The target was a DUF5082 domain-containing protein from Nostoc.

Target sequence: MTSIIISRLTNVDNIRNNRLRELEETQVDLDSVRTFLKFKKEFEIDKNEVKWKRYLEARKDYILCKRKLQDASIGSIAERLEKLNGDLESGIANLKKELAKLENTITVLQTIERVIGIVSRIVLLAR

Starting antibody Fv, numbered sequentially along each chain: VH: QITLKESGPTLVKPTQTLTLTCTVSGFSLTSYRVHWIRQPPGKALEWLGVIYSSGSTDYNAAFMSRLTITKDNSKNQVVLTMNNMDPVDTATYYCARSEGVGQGFDYWGQGTLVTVSS VL: DIQMTQSPSSLSASVGDRVTITCKASQDIRMFLAWYQQKPGKAPKLLIYDASSRHTGVPDRFSGSGYGTDFTFTISSLQPEDIATYFCQQDLGEYLTFGQGTKLEIK

Structure prediction before any mutation:
């Protein structure tokens, strides 16, 4: 019984560490000068303040939710992480792809926000 | 072709337990989550709960004391059990699938009307 | 609890008209909003997810926009087959909630 519980929590913690590594790798491109300038140059042309402010907020929120996931006790998040791991893994993979393409800033922004939303549900981070 | 179909009794007496079965085809219950949603006649849709690919569940707090969702992956069946039915529970009951959070319900069953009356 | 409030509750328009329906969330839901069409006696049909992404096979005349609390659904040129009830749905709260719906009729 105790061995099964320890094995489950170890497995879920491995899942967390894998997702954290993927989040950290993806953050490098999200925070890059290349990505920032794409959004800034489009804002200078289209004057879309809502999209620009959402992007700036998303950069901050990504770091915050990643930190909350890293700092949470594994027991407090295990059930939600097991439920939402598939969503998170797919969300990060899609974000990596969209950041690499960097073609449609609305799509990129939606993809960032989706990852933030999923992590926020895992760690119960309110807005 | 992706399908979901609700089956079970269409008439239930007050206090009885409702059991509905959602039979799915064209996708695996190990890859998608299935939700139960109901719609009272002429009223808005109400989300009841979800069963995840893993078999874990979440329920609407308003119903969680009398609601159970289970599944059998090998039979492609998701089962809703709702205890202590009341006339206000008269509604069309739907099962619907979702790929994930925020992606909506892309396929729905046709729905089954359950009437609760004495 | 996140409540979704739609307006208007009913709408009458002519073929070819531009139709706009709004949905307001009681809390910030980012872009986690879907729009559905429901015809009488039928199950709902997904039109828009993540506020602005069209589901596969949905005609281009249907679009969505918004972020945070205020969302808009638009039919750019109303067709006779678009007679239905339309409603929004959020998926960022403790549980999922639906708007009360907007009944669309052709005059």
């Amino acid at each position: 019984m105790t061995s099964i519980i320890i094995s489950r929590l170890t497995n879920v913690d491995n899942i967390r560490n894998n997702r954290l590594r993927e989040l950290e790798e993806t953050q490098v491109d999200l925070d890059s000068v290349r990505t920032f300038l794409k959004f800034k140059k489009e804002f200078e042309i289209d004057k879309n303040e809502v999209k620009w402010k959402r992007y700036l907020e998303a950069r901050k929120d990504y770091i915050l939710c990643k930190r909350k996931l890293q700092d949470a006790s594994i027991g407090s998040i295990a059930e939600r992480l097991e439920k939402l791991n598939g969503d998170l893994e797919s969300g990060i993979a899609n974000l990596k792809k969209e950041l690499a393409k960097l073609e449609n800033t609305i799509t990129v922004l939606q993809t960032i926000e989706r990852v933030i939303g999923i992590v926020s549900r895992i760690v119960l981070l309110a807005r | 072709q992706i399908t979901l179909k609700e089956s079970g009794p269409t008439l239930v007496k007050p206090t009885q337990t409702l059991t509905l079965t959602c039979t799915v085809s064209g996708f695996s219950l190990t890859s998608y989550r299935v939700h139960w949603i109901r719609q009272p006649p002429g009223k808005a849709l109400e989300w009841l709960g979800v069963i995840y690919s893993s078999g874990s569940t979440d329920y609407n707090a308003a119903f969680m004391s009398r609601l159970t969702i289970t599944k059998d992956n090998s039979k492609n069946q998701v089962v809703l059990t709702m205890n202590n039915m009341d006339p206000v529970d008269t509604a069309t009951y739907y099962c619907a699938r979702s790929e994930g959070v925020g992606q909506g319900f892309d396929y729905w069953g046709q729905g089954t009307l359950v009437t609760v009356s004495s | 609890d996140i409540q979704m409030t739609q307006s208007p509750s009913s709408l009458s328009a002519s073929v070819g008209d531009r139709v706009t329906i709004t949905c307001k969330a009681s809390q910030d839901i980012r872009m986690f909003l879907a729009w559905y069409q429901q015809k009488p006696g039928k199950a709902p049909k997904l039109l828009i997810y993540d506020a602005s992404s069209r589901h596969t096979g949905v005609p281009d005349r249907f679009s969505g926009s918004g972020y945070g609390t205020d969302f808009t659904f638009t039919i750019s040129s109303l067709q006779p087959e678009d007679i239905a009830t339309y409603f929004c749905q959020q998926d960022l709260g403790e549980y999922l909630t639906f708007g009360q719906g907007t009944k669309l009729e052709i005059k």

All structures and binding outcomes described here were computed, not measured.

## Candidate 1

VL arginine 30 to tryptophan and VL phenylalanine 32 to tryptophan were together predicted to impair binding severely. In the parent, these CDR-L1 residues had different jobs: Arg30 formed a salt bridge with target Asp61, despite lying against the target's like-charged Arg127, and Phe32 rested on target Arg114 and Gly117. The candidate could not be placed reliably on the target. Lost charge pairing or added bulk may have been responsible.

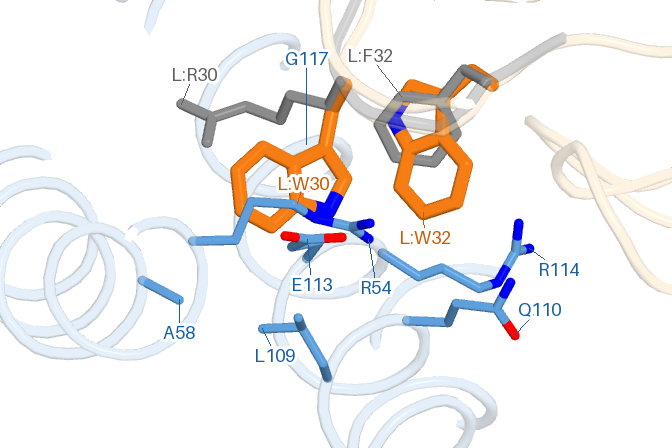
VL arginine 30 and phenylalanine 32 to tryptophan, overlaid on the parent's pose near target Glu113, Arg114 and Gly117, with old side chains gray, new ones orange and target residues blue. Only one of the repeated predictions is pictured each time, with dashes for its possible hydrogen bonds; only those that persist from model to model count as bonds in the text.

## Candidate 2

With VL methionine 31 to tyrosine and VL serine 53 to threonine, predicted binding was much weaker. Met31 in CDR-L1 had nestled against target Gln110, Glu113 and Arg114, while Ser53 in CDR-L2 only grazed Gln110. No dependable pose emerged. A rigid ring may have fitted that helical surface less well than flexible methionine, though neither edit was tested alone.

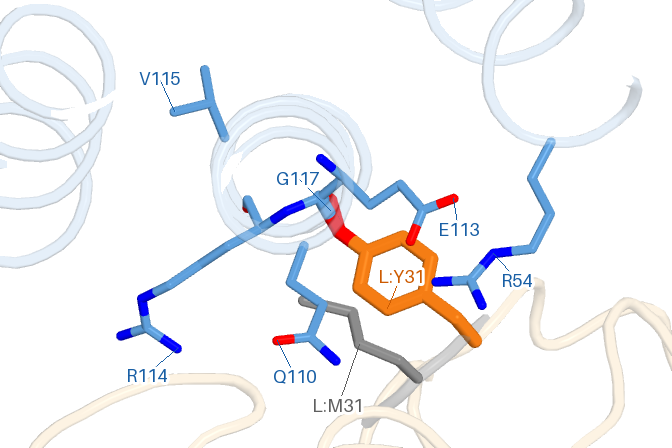
VL methionine 31 to tyrosine, beside target Gln110, Glu113 and Arg114.

## Candidate 3

VH glutamine 103 to lysine and VL aspartate 91 to glutamate had a strongly positive predicted effect. Lys103 in CDR-H3 lay against target Arg114 as glutamine had, now bringing like charges together. Glu91 in CDR-L3 only brushed target Arg121, where aspartate had made a salt bridge. Neither change explained the gain, although new packing elsewhere may have contributed: VH Val101 met target Asp87, and VL Leu92 met target Gly117. This candidate became the parent.

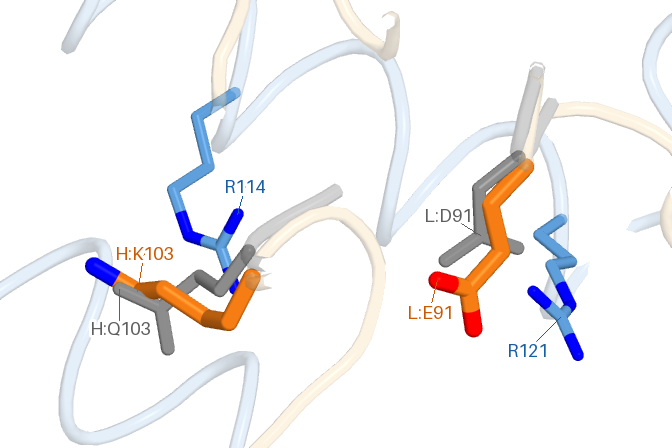
VH glutamine 103 to lysine and VL aspartate 91 to glutamate, with target Arg114 and Arg121.

## Candidate 4

Combining VH arginine 33 to lysine with VH valine 101 to alanine greatly reduced predicted binding. Yet Lys33 in CDR-H1 kept the salt bridge to target Asp87, and Ala101 kept both the packing there and the backbone hydrogen bonds to target Asp87 and Arg114. VL Leu92 lost its contact with target Gly117, but the contacts did little to explain so large a drop.

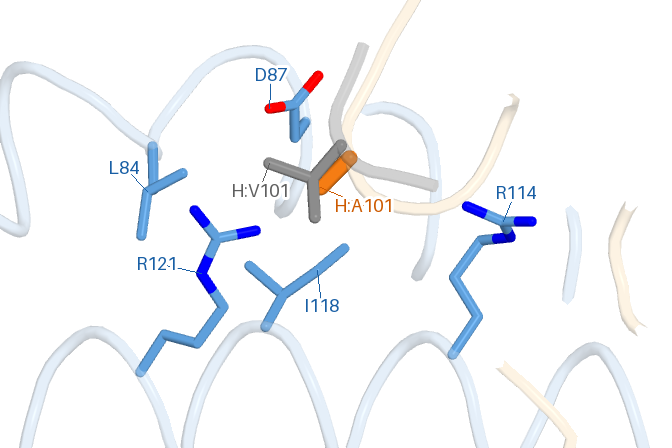
VH valine 101 to alanine, among target Leu84, Asp87, Arg114 and Ile118.

## Candidate 5

VH arginine 33 to asparagine with VH valine 101 to glycine was predicted to be very harmful. Both parent residues had engaged target Asp87, and the candidate gave no trustworthy complex. Neutral asparagine could not supply a salt bridge, and glycine may have both removed packing and loosened CDR-H3.

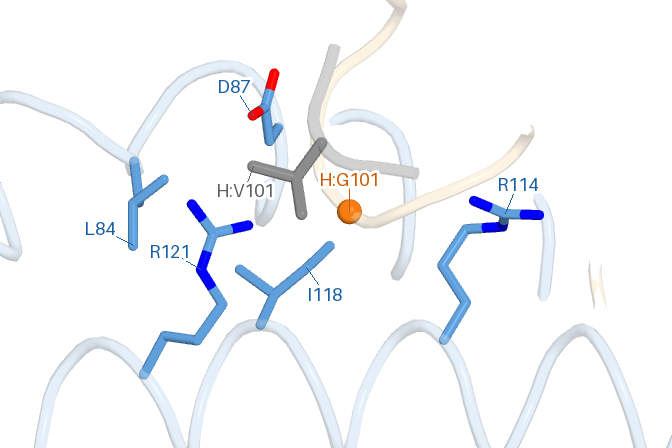
VH valine 101 to glycine, near target Asp87, Arg114 and Ile118.

## Candidate 6

After VH tyrosine 52 to leucine and VL arginine 30 to glutamate, predicted binding was far weaker. In the parent, Tyr52 in CDR-H2 leaned on target Lys83, and VL Arg30 paired with target Asp61 and Glu113 while touching Ile116. The new pose was too uncertain to interpret. Glutamate would plausibly have been repelled by those acidic residues, and losing the aromatic ring may also have mattered.

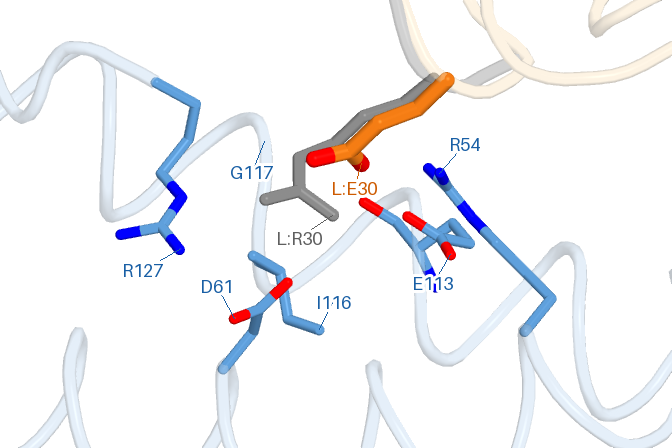
VL arginine 30 to glutamate, overlaid on the parent's pose near target Asp61, Glu113 and Ile116.

## Candidate 7

For VH arginine 33 to glutamine plus VL arginine 30 to tyrosine, the predicted effect was strongly negative. The arginines had supplied salt bridges to target Asp87, Asp61 and Glu113, which neutral side chains could not reproduce. That loss may explain why no convincing binding mode appeared.

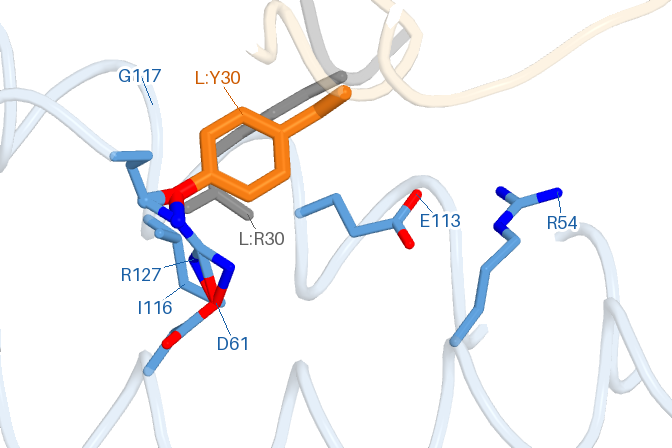
VL arginine 30 to tyrosine, with target Asp61, Glu113 and Arg127.

## Candidate 8

VH serine 54 to asparagine and VH serine 56 to glycine, both in CDR-H2, were predicted to improve binding. Ser54 had made no consistent contact, whereas Asn54 lightly touched target Glu82 and Lys83. Gly56 gave up most of serine's contact with Lys83. Elsewhere, VL framework residue Tyr67 gained a hydrogen bond to target Glu113, while VH Asp58, VH Val101 and VL Leu92 lost some packing. These mixed changes offered no clear cause. Both edits were carried forward into the new parent.

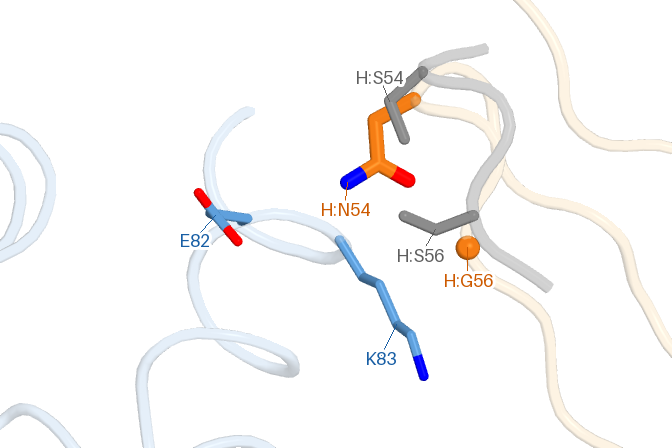
VH serine 54 to asparagine and serine 56 to glycine, beside target Glu82 and Lys83.

## Candidate 9

VH glycine 102 to tyrosine and VL glutamate 91 to tyrosine sharply reduced predicted binding. Where glycine had only skimmed target Arg114, VH Tyr102 hydrogen-bonded to it through the backbone, bonded to the backbone of target Gly117 and covered Gly117, Ile118 and Arg121. However, VL Tyr91 lost the salt bridge that Glu91 made to Arg121 in this parent. VH Val101 also lost its bond to Arg114, and VL Met31 and Phe32 lost packing, suggesting that the new contacts came at their neighbors' expense.

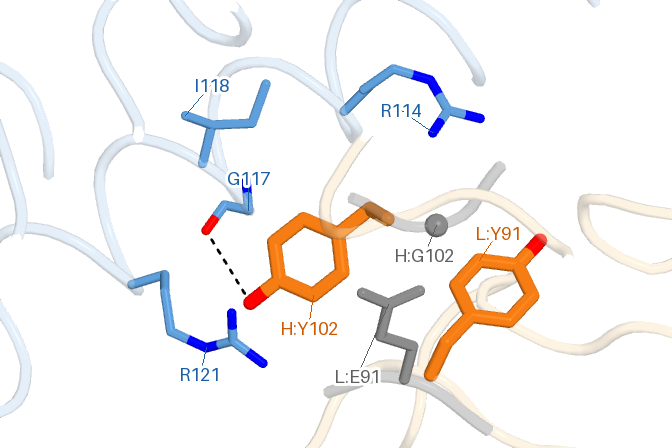
VH glycine 102 and VL glutamate 91 to tyrosine, with target Arg114, Gly117, Ile118 and Arg121.

## Candidate 10

VH arginine 33 to leucine, with VL glutamate 91 back to aspartate, was predicted to be harmful. Neither new side chain held a lasting contact, so the respective salt bridges to target Asp87 and Arg121 disappeared. A new backbone hydrogen bond from VH Gly102 to target Arg114 apparently did not compensate.

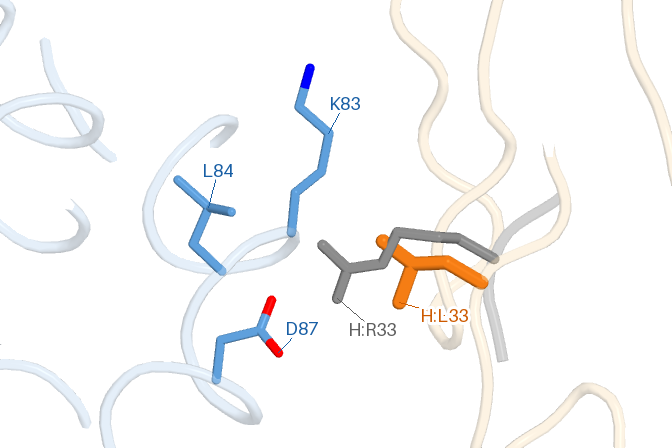
VH arginine 33 to leucine, near target Lys83, Leu84 and Asp87.

## Candidate 11

With VH tyrosine 52 to asparagine and VL glutamate 94 to alanine, predicted binding was greatly reduced. Tyr52 had rested on target Lys83 and hydrogen-bonded to Arg121, while Glu94 in CDR-L3 scarcely reached target Arg80 and Arg121. The antibody was now modelled in a different pose, with VH Asn52 on target Val28 and VL Ala94 on target Val33 and Phe36. The shift suggested that the original site had lost support.

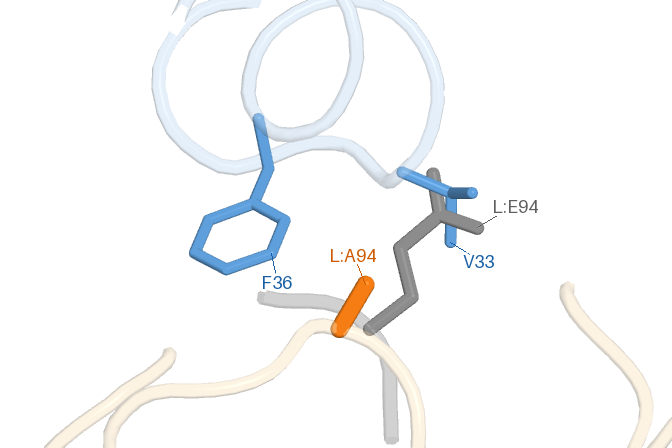
VL glutamate 94 to alanine, with the parent overlaid on the new pose near target Val33 and Phe36.

## Candidate 12

VH valine 101 to proline and VH lysine 103 back to glutamine had a large negative predicted effect. Their contacts with target Asp87, Arg114 and Arg121 gave way to another pose, in which VH Pro101 met target Asp31 and Arg59, and VH Gln103 touched target Ile63 and hydrogen-bonded to Arg67. Proline, with its constrained backbone and no amide hydrogen, may have disrupted the loop's original hydrogen bonding.

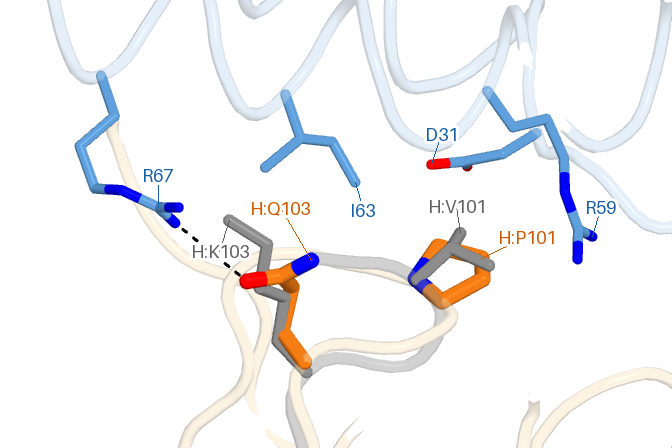
VH valine 101 to proline and lysine 103 to glutamine, with the parent overlaid on the new pose near target Asp31, Arg59, Ile63 and Arg67.

## Candidate 13

Pairing VH tyrosine 52 to arginine with VH glycine 102 to leucine was predicted to impair binding. VH Arg52 still lay against target Lys83 but lacked tyrosine's hydrogen bond to Arg121. VH Leu102 gained a backbone bond to target Arg114 and contact with Gly117 and Ile118, and VH Val101 packed more widely. Against that, backbone bonds from VH Thr57 to target Lys83 and from VH Val101 to target Asp87 were lost, as was VL Met31's contact with Arg114. The extra packing seemingly did not repay these losses.

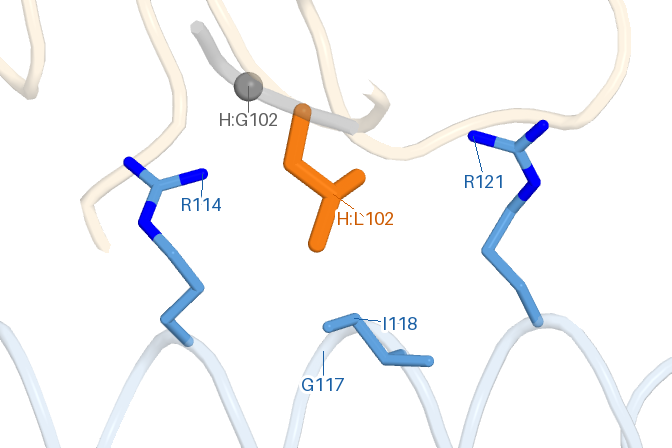
VH glycine 102 to leucine, beside target Arg114, Gly117 and Ile118.

## Candidate 14

With VH aspartate 58 to glycine and VH valine 101 to phenylalanine, predicted binding was stronger. Phe101 kept valine's backbone bonds to target Asp87 and Arg114 and extended its packing from Arg121 to Asp87, Gly117 and Ile118. VL Arg30 and Phe32 also gained packing. Gly58 in CDR-H2 surrendered a salt bridge to target Lys83, and VL Glu91 lost its own to Arg121. Hydrogen bonds from VH Tyr52 and VL Ser52 went too. The ring's broader contact plausibly outweighed these losses, although its share was not isolated. Both edits were kept.

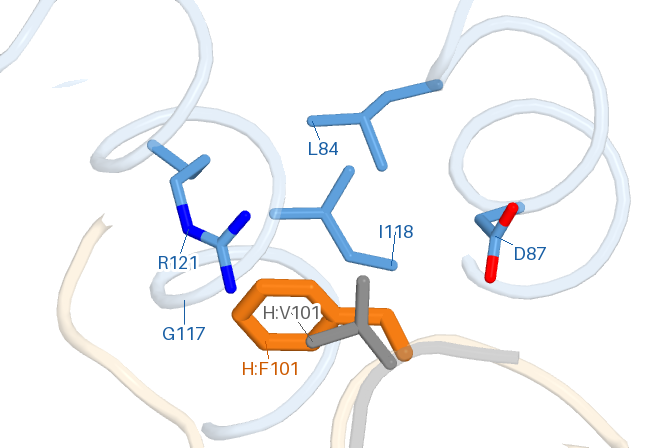
VH valine 101 to phenylalanine, among target Asp87, Gly117, Ile118 and Arg121.

## What the predictions favored

Candidate 14 was the best overall, with far stronger predicted binding than the start. It carried VH Asn54, Gly56, Gly58, Phe101 and Lys103, plus VL Glu91.

Final sequence: VH: QITLKESGPTLVKPTQTLTLTCTVSGFSLTSYRVHWIRQPPGKALEWLGVIYSNGGTGYNAAFMSRLTITKDNSKNQVVLTMNNMDPVDTATYYCARSEGFGKGFDYWGQGTLVTVSS VL: DIQMTQSPSSLSASVGDRVTITCKASQDIRMFLAWYQQKPGKAPKLLIYDASSRHTGVPDRFSGSGYGTDFTFTISSLQPEDIATYFCQQELGEYLTFGQGTKLEIK

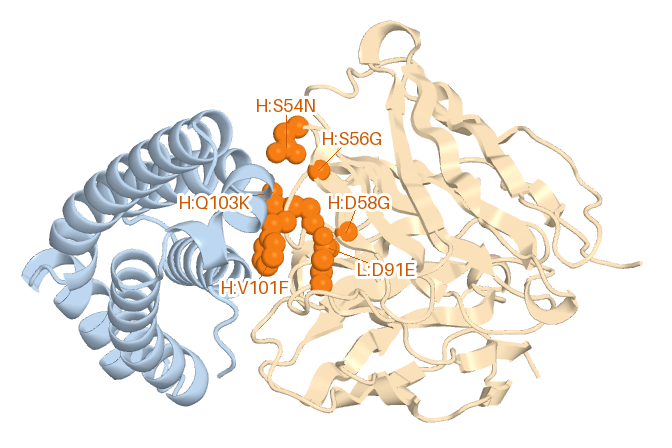
The whole final complex, with the target pale blue, the binder pale orange and side chains that differ from the start as orange spheres.

The predictions favored arginines facing the target's acidic residues: VH Arg33 at Asp87, and VL Arg30 at Asp61 and Glu113. Along the target helix from Gln110 to Arg121, they favored an aromatic residue at VH 101 with its backbone bonds intact, alongside flexible VL Met31 and aromatic VL Phe32 and Tyr67. Near target Glu82 and Lys83, the preferred set was VH Tyr52, polar Asn54 and small Gly56. VH Lys103 and VL Glu91 were favored as a pair, for unclear reasons.

Because every candidate carried paired edits, these preferences remained inferences for any single position. With that caveat, the predictions argued against replacing either arginine or VH Tyr52, enlarging VL 31 or 32, shrinking VH 101 or making it proline, and putting a bulky residue at VH 102, even where it added contacts.